# Nanobody variants against an ImmA/IrrE family metallo-endopeptidase

The target is an ImmA/IrrE family metallo-endopeptidase from the Terrabacteria group, possibly a single domain of a larger protein.

Target sequence: MFGIVLQPASILEHMFDVEDFACSLGIKVVESSKARFGYFCRDTGTIVVPTGVPARLRRSMIAHELGHAVYGHTVSDAKSERQADEYAARLLITEKEYRRAETMFGQDVDTLAYELNVTPSLIIAWREQFSETRCQ

Starting nanobody (VHH, 120 residues): QVQLQESGGGLVQAGGSLRLSCAASGRTDDIFAMAWFRQTPGKEREFVAAIIVISGITLYADSVKGRLTISRGNAKNTVSLQMNVLKPDDTAVYYCAAITPSYGLAYHYWGQGTQVTVSS

Predicted complex (target, then binder):
Amino acid sequence: MFGIVLQPASILEHMFDVEDFACSLGIKVVESSKARFGYFCRDTGTIVVPTGVPARLRRSMIAHELGHAVYGHTVSDAKSERQADEYAARLLITEKEYRRAETMFGQDVDTLAYELNVTPSLIIAWREQFSETRCQ
Amino acid sequence: QVQLQESGGGLVQAGGSLRLSCAASGRTDDIFAMAWFRQTPGKEREFVAAIIVISGITLYADSVKGRLTISRGNAKNTVSLQMNVLKPDDTAVYYCAAITPSYGLAYHYWGQGTQVTVSS
Repeated sequence: MFGIVLQPASILEHMFDVEDFACSLGIKVVESSKARFGYFCRDTGTIVVPTGVPARLRRSMIAHELGHAVYGHTVSDAKSERQADEYAARLLITEKEYRRAETMFGQDVDTLAYELNVTPSLIIAWREQFSETRCQ
Repeated sequence: QVQLQESGGGLVQAGGSLRLSCAASGRTDDIFAMAWFRQTPGKEREFVAAIIVISGITLYADSVKGRLTISRGNAKNTVSLQMNVLKPDDTAVYYCAAITPSYGLAYHYWGQGTQVTVSS
């Protein structure tokens, strides 16, 4: 019975595999030693990430580029980057996981990023969405 | 919590065309993409095509580019797969899928499938 409910030593109930998610949609994920940052090429349906980035950064980059695909961004400006980060945060971090991490480890952004296996920018983006909802 | 209804399958001669349709109902607000997969007996489901709901970006398996076209249907939450120049190798059960990544999980909601048979 209790094997159905994953109560963590780990705060992540299920490690969301963003690369498998992209592949299930026909989006290719490739690494390039020439790339300095992640990008999405809509003509080929490909997310390009730099080689040699840590797994936390890689999954956050892939999620960010999926955000660009969702909104159909053709330029990178402050608004489109914020929207992509907000989408990536929603994709990688559930409210339940976030609340558990905050309860267990406090509110420090770097600590939460480590424990939730994302970049600090995604913690900030997650919070901004949550704070905006609460202002109502 | 998404229900999917496919239609349009059938028997067609090689070189012919078919148009598949899929309508989604239920909790559709969080659908990232609608997609078509296909499966022959003894093999895993194979990705065919997808459309990202908000942006309208379409994605295709290499094996079907130029022959199969996914598009939005006339009704909300409906997609179509136009299948041209069909080959016997296209014979399969075609499944509509709705893909929702909400809550940090990837869910694929599946239709019951529609048979496409291409005779030589």

Numbering is sequential along each chain and follows no antibody scheme. The site is largely hydrophobic and helical. The starting binder's CDR1 and CDR3 meet at target F21 and L25, with target Y87 and L91 nearby, while CDR2 covers target A69 and V70.

All structures and binding effects are computed, and none is measured. Mutations are in the binder, and each variant is compared with the parent sequence, the best design up to that point.

## 1. I57->M

The CDR2 mutation I57->M leaves predicted affinity essentially unchanged. Isoleucine rests against target R42 and A69, whereas methionine meets target Y87, R90 and L91 in a different binding pose. The result therefore says little about how methionine fits the original spot, and I57 stays.

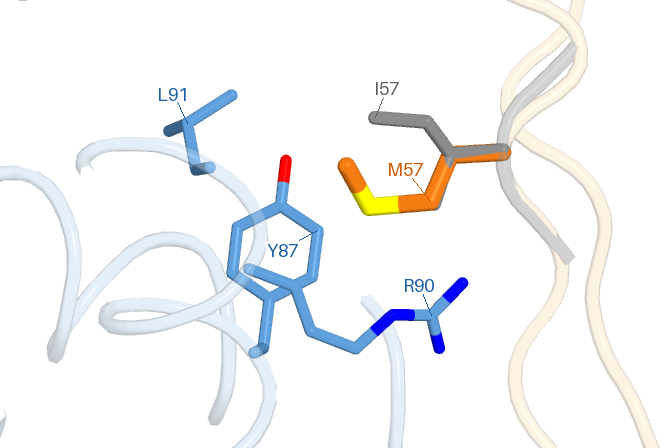
I57->M near target Y87, R90 and L91, with the parent overlaid on the new pose (old side chain gray, new one orange, target residues blue). The close-ups each come from a single predicted structure, whose polar contacts are dashed; the text counts only contacts that most of the models share.

## 2. L105->G

With L105->G in CDR3, predicted affinity increases sharply. Leucine only grazes target F16, and glycine lies loosely near target F16, D17 and F21. The main changes involve neighbors: binder P101 gains contact with target F16 and binder G104 forms a backbone hydrogen bond with target D17, although binder I99 leaves target F21. Glycine's small size and flexibility probably let the loop settle against the target. This variant becomes the parent sequence.

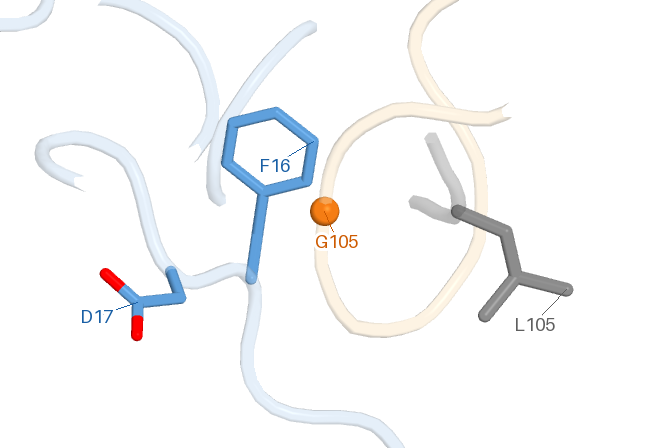
L105->G beside target F16 and D17, with the parent overlaid on the new pose.

## 3. H108->F

H108->F, also in CDR3, is expected to reduce affinity greatly. Histidine lightly brushes target S24, while phenylalanine reaches target F21 and the pose shifts. New contacts appear, including binder Y103 with target F130, but binder F32 leaves target Y87, binder P101 leaves target F16, and binder S55 loses its backbone-to-backbone hydrogen bond with target V70. The new aromatic contact seems to come at the expense of the wider fit, so H108 is retained.

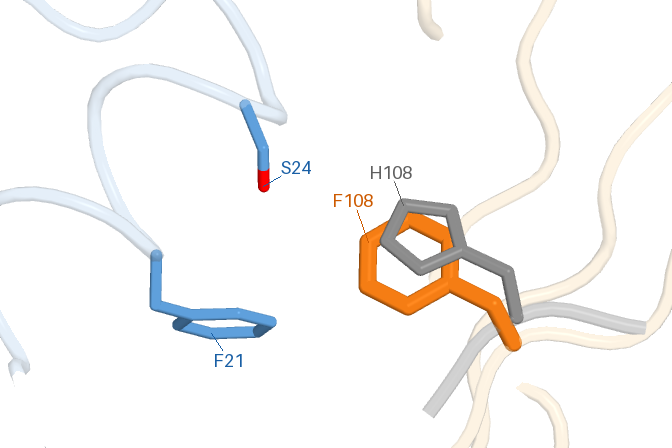
H108->F near target F21 and S24, with the parent superimposed on the new pose.

## 4. L59->M

A predicted loss follows L59->M in CDR2. Leucine lies against target L25 and I27, and methionine keeps these contacts while adding target G26. The contacts do not explain the loss, though a branched, less flexible side chain may suit this surface better. The parent sequence is unchanged.

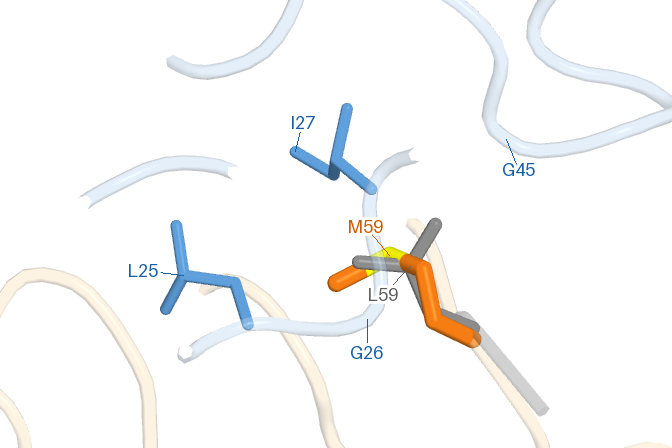
L59->M with target L25, G26, I27 and G45.

## 5. F32->Q

The CDR1 mutation F32->Q is predicted to boost binding. Phenylalanine contacts target F21, L25, V70 and Y87. Glutamine keeps only the tyrosine and adds a hydrogen bond to it. Elsewhere, binder I54, L59 and I99 gain contacts with target Y71, G26 and S24, respectively. Removing the ring may give the surrounding loops room to close in. Q32 is carried forward.

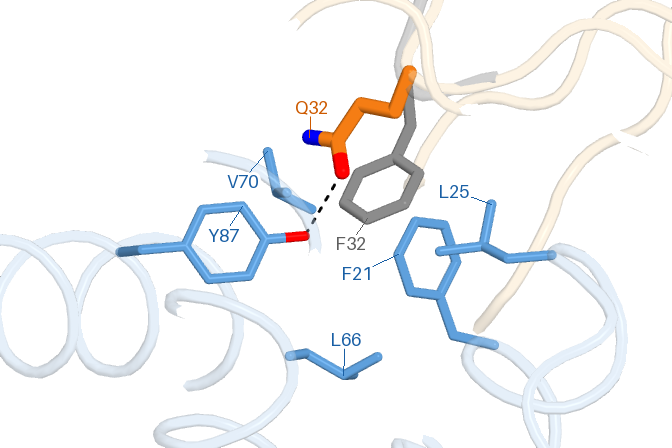
F32->Q among target F21, L25, V70 and Y87.

## 6. G105->M

Predicted affinity decreases with G105->M in CDR3. Like glycine, methionine makes only marginal contact, here with target F16 and F21. Binder Q32 gains target V70 and binder I99 trades target S24 for F21, but binder P101 loses target F16 and binder I54 loses target V70. As with the original leucine, bulk here appears to hinder the loop's fit, and glycine stays.

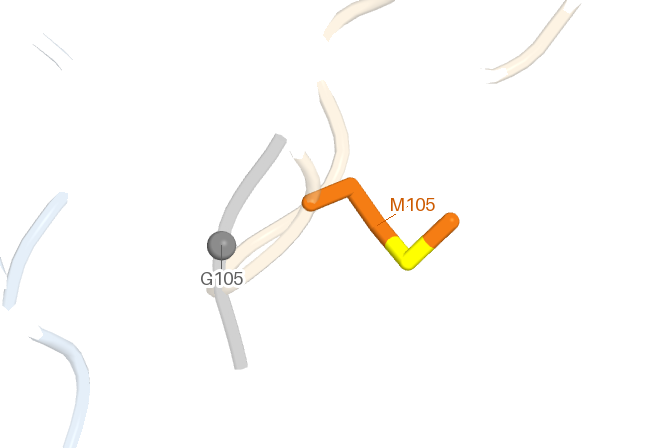
G105->M with the parent overlaid on the new pose and no target residue close enough to be drawn.

## 7. Y103->F

Y103->F in CDR3 has no appreciable effect on predicted binding. Both rings rest on target H14, suggesting that the hydroxyl contributes little in this pose. Binder G104 loses its backbone hydrogen bond with target D17, while the backbone of binder A106 gains one to target D20. The parent sequence keeps Y103.

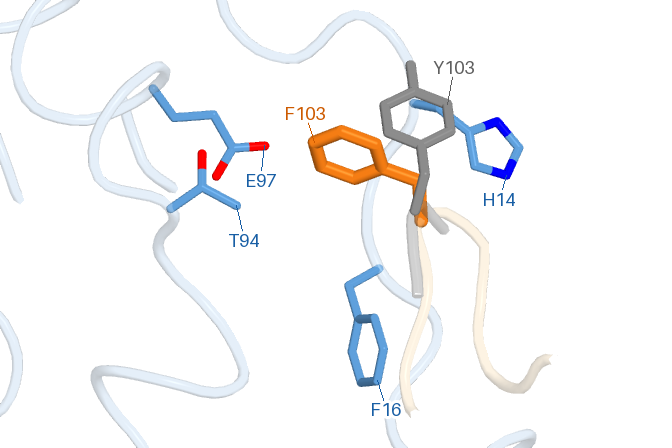
Y103->F with target H14, F16, T94 and E97.

## 8. I57->V/A106->G

Combining I57->V in CDR2 with A106->G in CDR3 gives a large predicted loss. Isoleucine sits against target F40, R42 and A69, whereas valine only skims the last two. Glycine likewise loosens the contact that alanine makes with target F21, and binder L59 loses target G26 and G45. Each mutation removes a methyl group from a nonpolar contact, so either or both could be responsible. Neither is kept.

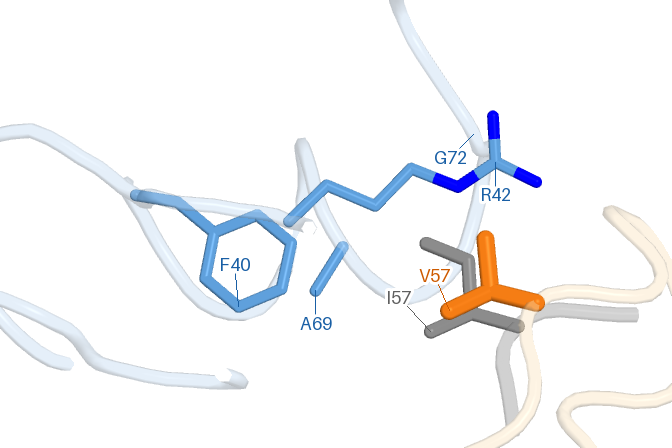
I57->V near target F40, R42, A69 and G72.

## 9. P101->V/G104->E

The CDR3 pair P101->V/G104->E is expected to enhance affinity. The pose shifts, and valine keeps proline's contacts with target F21 and L91 while exchanging target F16 for R90. Glutamate lacks glycine's backbone hydrogen bond with target D17 and only grazes target T94.

Binder Y103 moves from target H14 to R90 and forms a backbone hydrogen bond with target E95, while binder I99 leaves target S24 and regains F21. Replacing proline and glycine changes the backbone shapes available, so a reseated loop is a plausible cause, but neither mutation can be credited alone. Both enter the parent sequence.

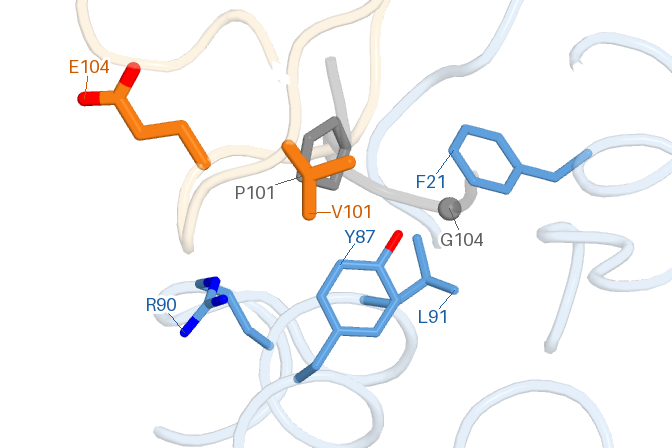
P101->V/G104->E with target F21, Y87, R90 and L91, and the parent overlaid on the new pose.

## 10. S102->A/G105->R

S102->A/G105->R, again in CDR3, is predicted to diminish binding. Alanine loses serine's faint contact with target R90. Where glycine only brushes target T94, arginine contacts target F16 and T94, hydrogen-bonds to the backbone of target L91 and L92, and forms a salt bridge with target E97.

However, the pose shifts, and binder Y103 loses its contact with target R90 and its hydrogen bonds with target E95 and Q129. That cost may outweigh the arginine's gains, although the two mutations cannot be separated. Neither is adopted.

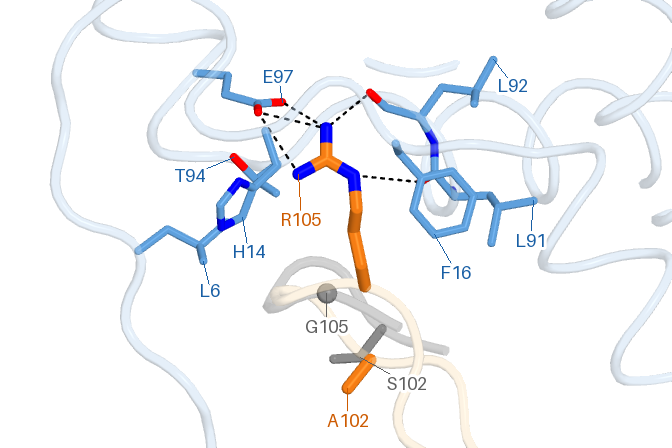
S102->A/G105->R with target residues including F16, L91, L92, T94 and E97.

## 11. Q32->V

Predicted affinity holds steady with Q32->V in CDR1. Valine gives up the contact and hydrogen bond with target Y87 and leans on target V70 instead. The hydrogen bond thus appears dispensable, and glutamine's earlier advantage may lie in being less bulky than phenylalanine. Q32 remains.

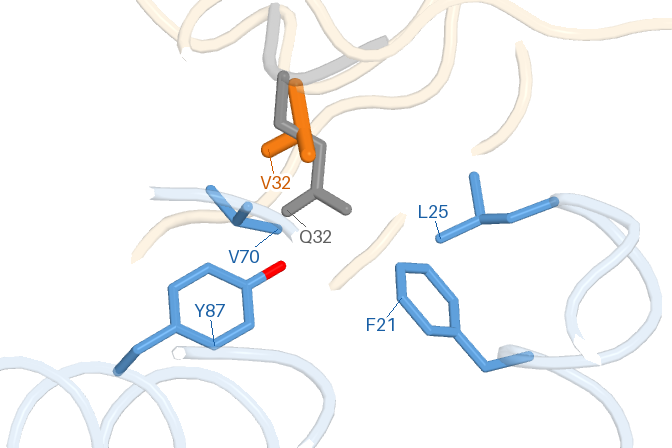
Q32->V among target F21, L25, V70 and Y87.

## 12. Y107->K

Y107->K in CDR3 yields neither a clear predicted gain nor a loss. Tyrosine rests against target L6, while lysine finds no stable partner. This loop contact probably adds little, and the parent sequence stands.

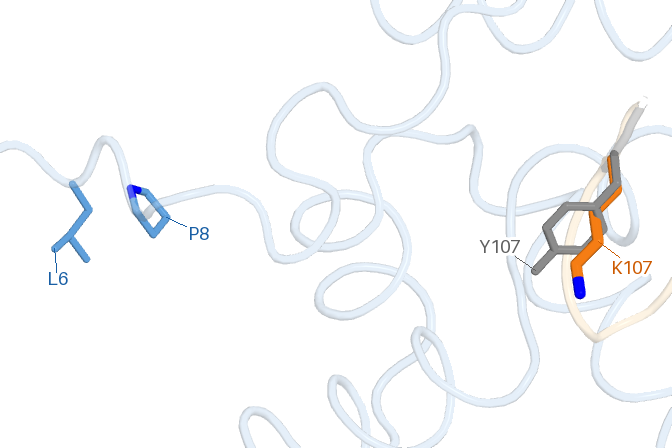
Y107->K near target L6 and P8.

## 13. I99->V

The CDR3 mutation I99->V is expected to leave affinity about the same. Both side chains contact target F21 and L25, so the shorter branched residue apparently covers this hydrophobic patch adequately. I99 is retained.

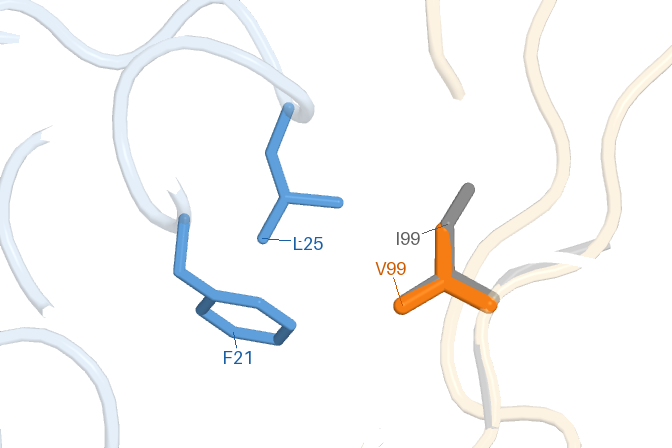
I99->V against target F21 and L25.

## 14. I52->Y/I57->G

For I52->Y/I57->G in CDR2, predicted affinity decreases. Binder I52 contacts target A69 and V70. Tyrosine keeps V70 but swaps A69 for target L25, also hydrogen-bonding to that residue's backbone. Glycine abandons the contacts of I57 with target F40, R42 and A69.

Binder F47 loses target L25, and the original hydrogen bonds of binder S55 to target A69 and V70 give way to a different bond to the V70 backbone. Added bulk, the vacated space or both may unsettle CDR2. The pair is not carried forward.

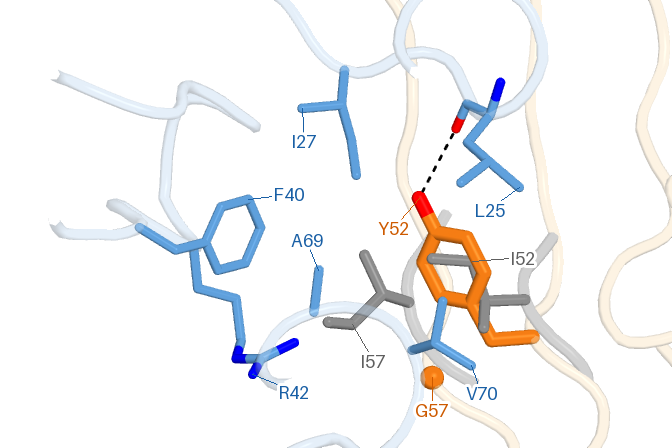
I52->Y/I57->G with target L25, F40, R42, A69 and V70.

## 15. L59->F/Y107->F

L59->F in CDR2 together with Y107->F in CDR3 produces a predicted loss. At position 59, phenylalanine keeps target I27 but trades target G26 for A69. Binder I52 loses target A69, and the hydrogen bonds of binder S55 rearrange as in the previous variant. At position 107, the contact with target L6 disappears.

Because Y107->K loses that same contact without a predicted penalty, crowding by F59 is the likelier cause, though it is not tested alone. Neither mutation is kept.

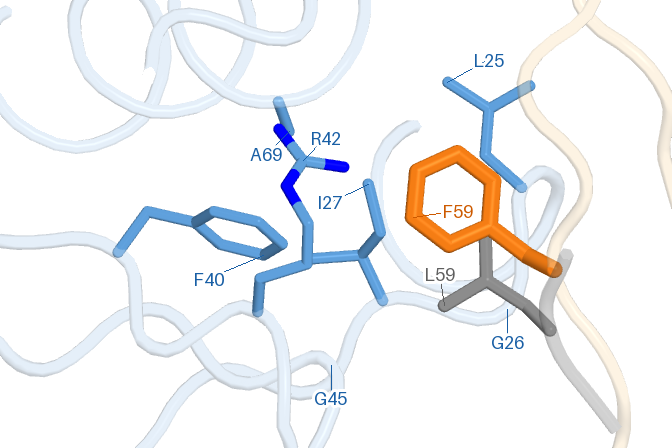
L59->F near target L25, G26, I27 and A69.

## Final design

The best design overall is variant 9, which carries F32->Q/P101->V/G104->E/L105->G. Its modelled interface is confident, and it shows a large predicted gain over the starting nanobody.

Final sequence: QVQLQESGGGLVQAGGSLRLSCAASGRTDDIQAMAWFRQTPGKEREFVAAIIVISGITLYADSVKGRLTISRGNAKNTVSLQMNVLKPDDTAVYYCAAITVSYEGAYHYWGQGTQVTVSS

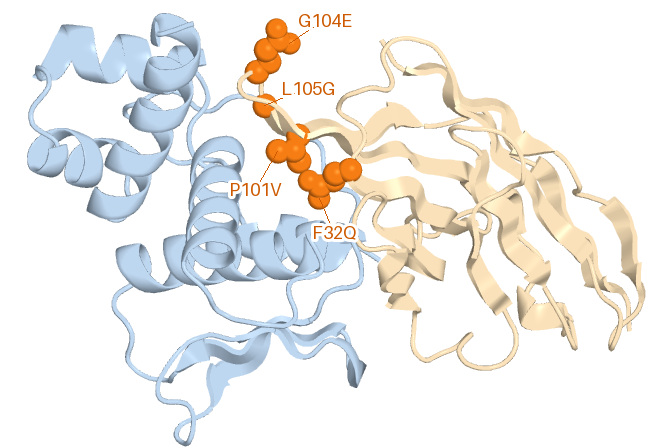
The final complex, with the target in pale blue, the binder in pale orange and side chains that differ from the start as orange spheres.

## What the predictions favor

The predictions favor compact hydrophobic side chains around target F21, L25 and L91, supplied by binder I99, V101 and A106, with valine also acceptable at 99. At binder position 32, glutamine is preferred to phenylalanine, and valine does about as well as glutamine. Binder H108, which hydrogen-bonds to target S24 in the final model, is strongly preferred to phenylalanine.

In CDR3, glycine at 105 fares better than leucine or methionine, and V101 and E104 are favored as a pair. In the resulting pose, the ring of binder Y103 lies against target R90, W126, Q129 and F130, and the residue hydrogen-bonds to target E95 and Q129. Its hydroxyl appears dispensable in the earlier pose but is untested in this one. Binder position 107 seems tolerant.

In CDR2, the models favor branched aliphatic residues: binder I52, I54 and I57 around target A69 and V70, and binder L59 on target G26 and I27. Alongside them, binder S55 hydrogen-bonds to the target backbone. Variants that shorten residue 57 or put a ring at 52 or 59 all show predicted losses, though always with a second mutation present. Overall, the predictions argue against bulky additions that gain local contacts while displacing binder S55 or Y103.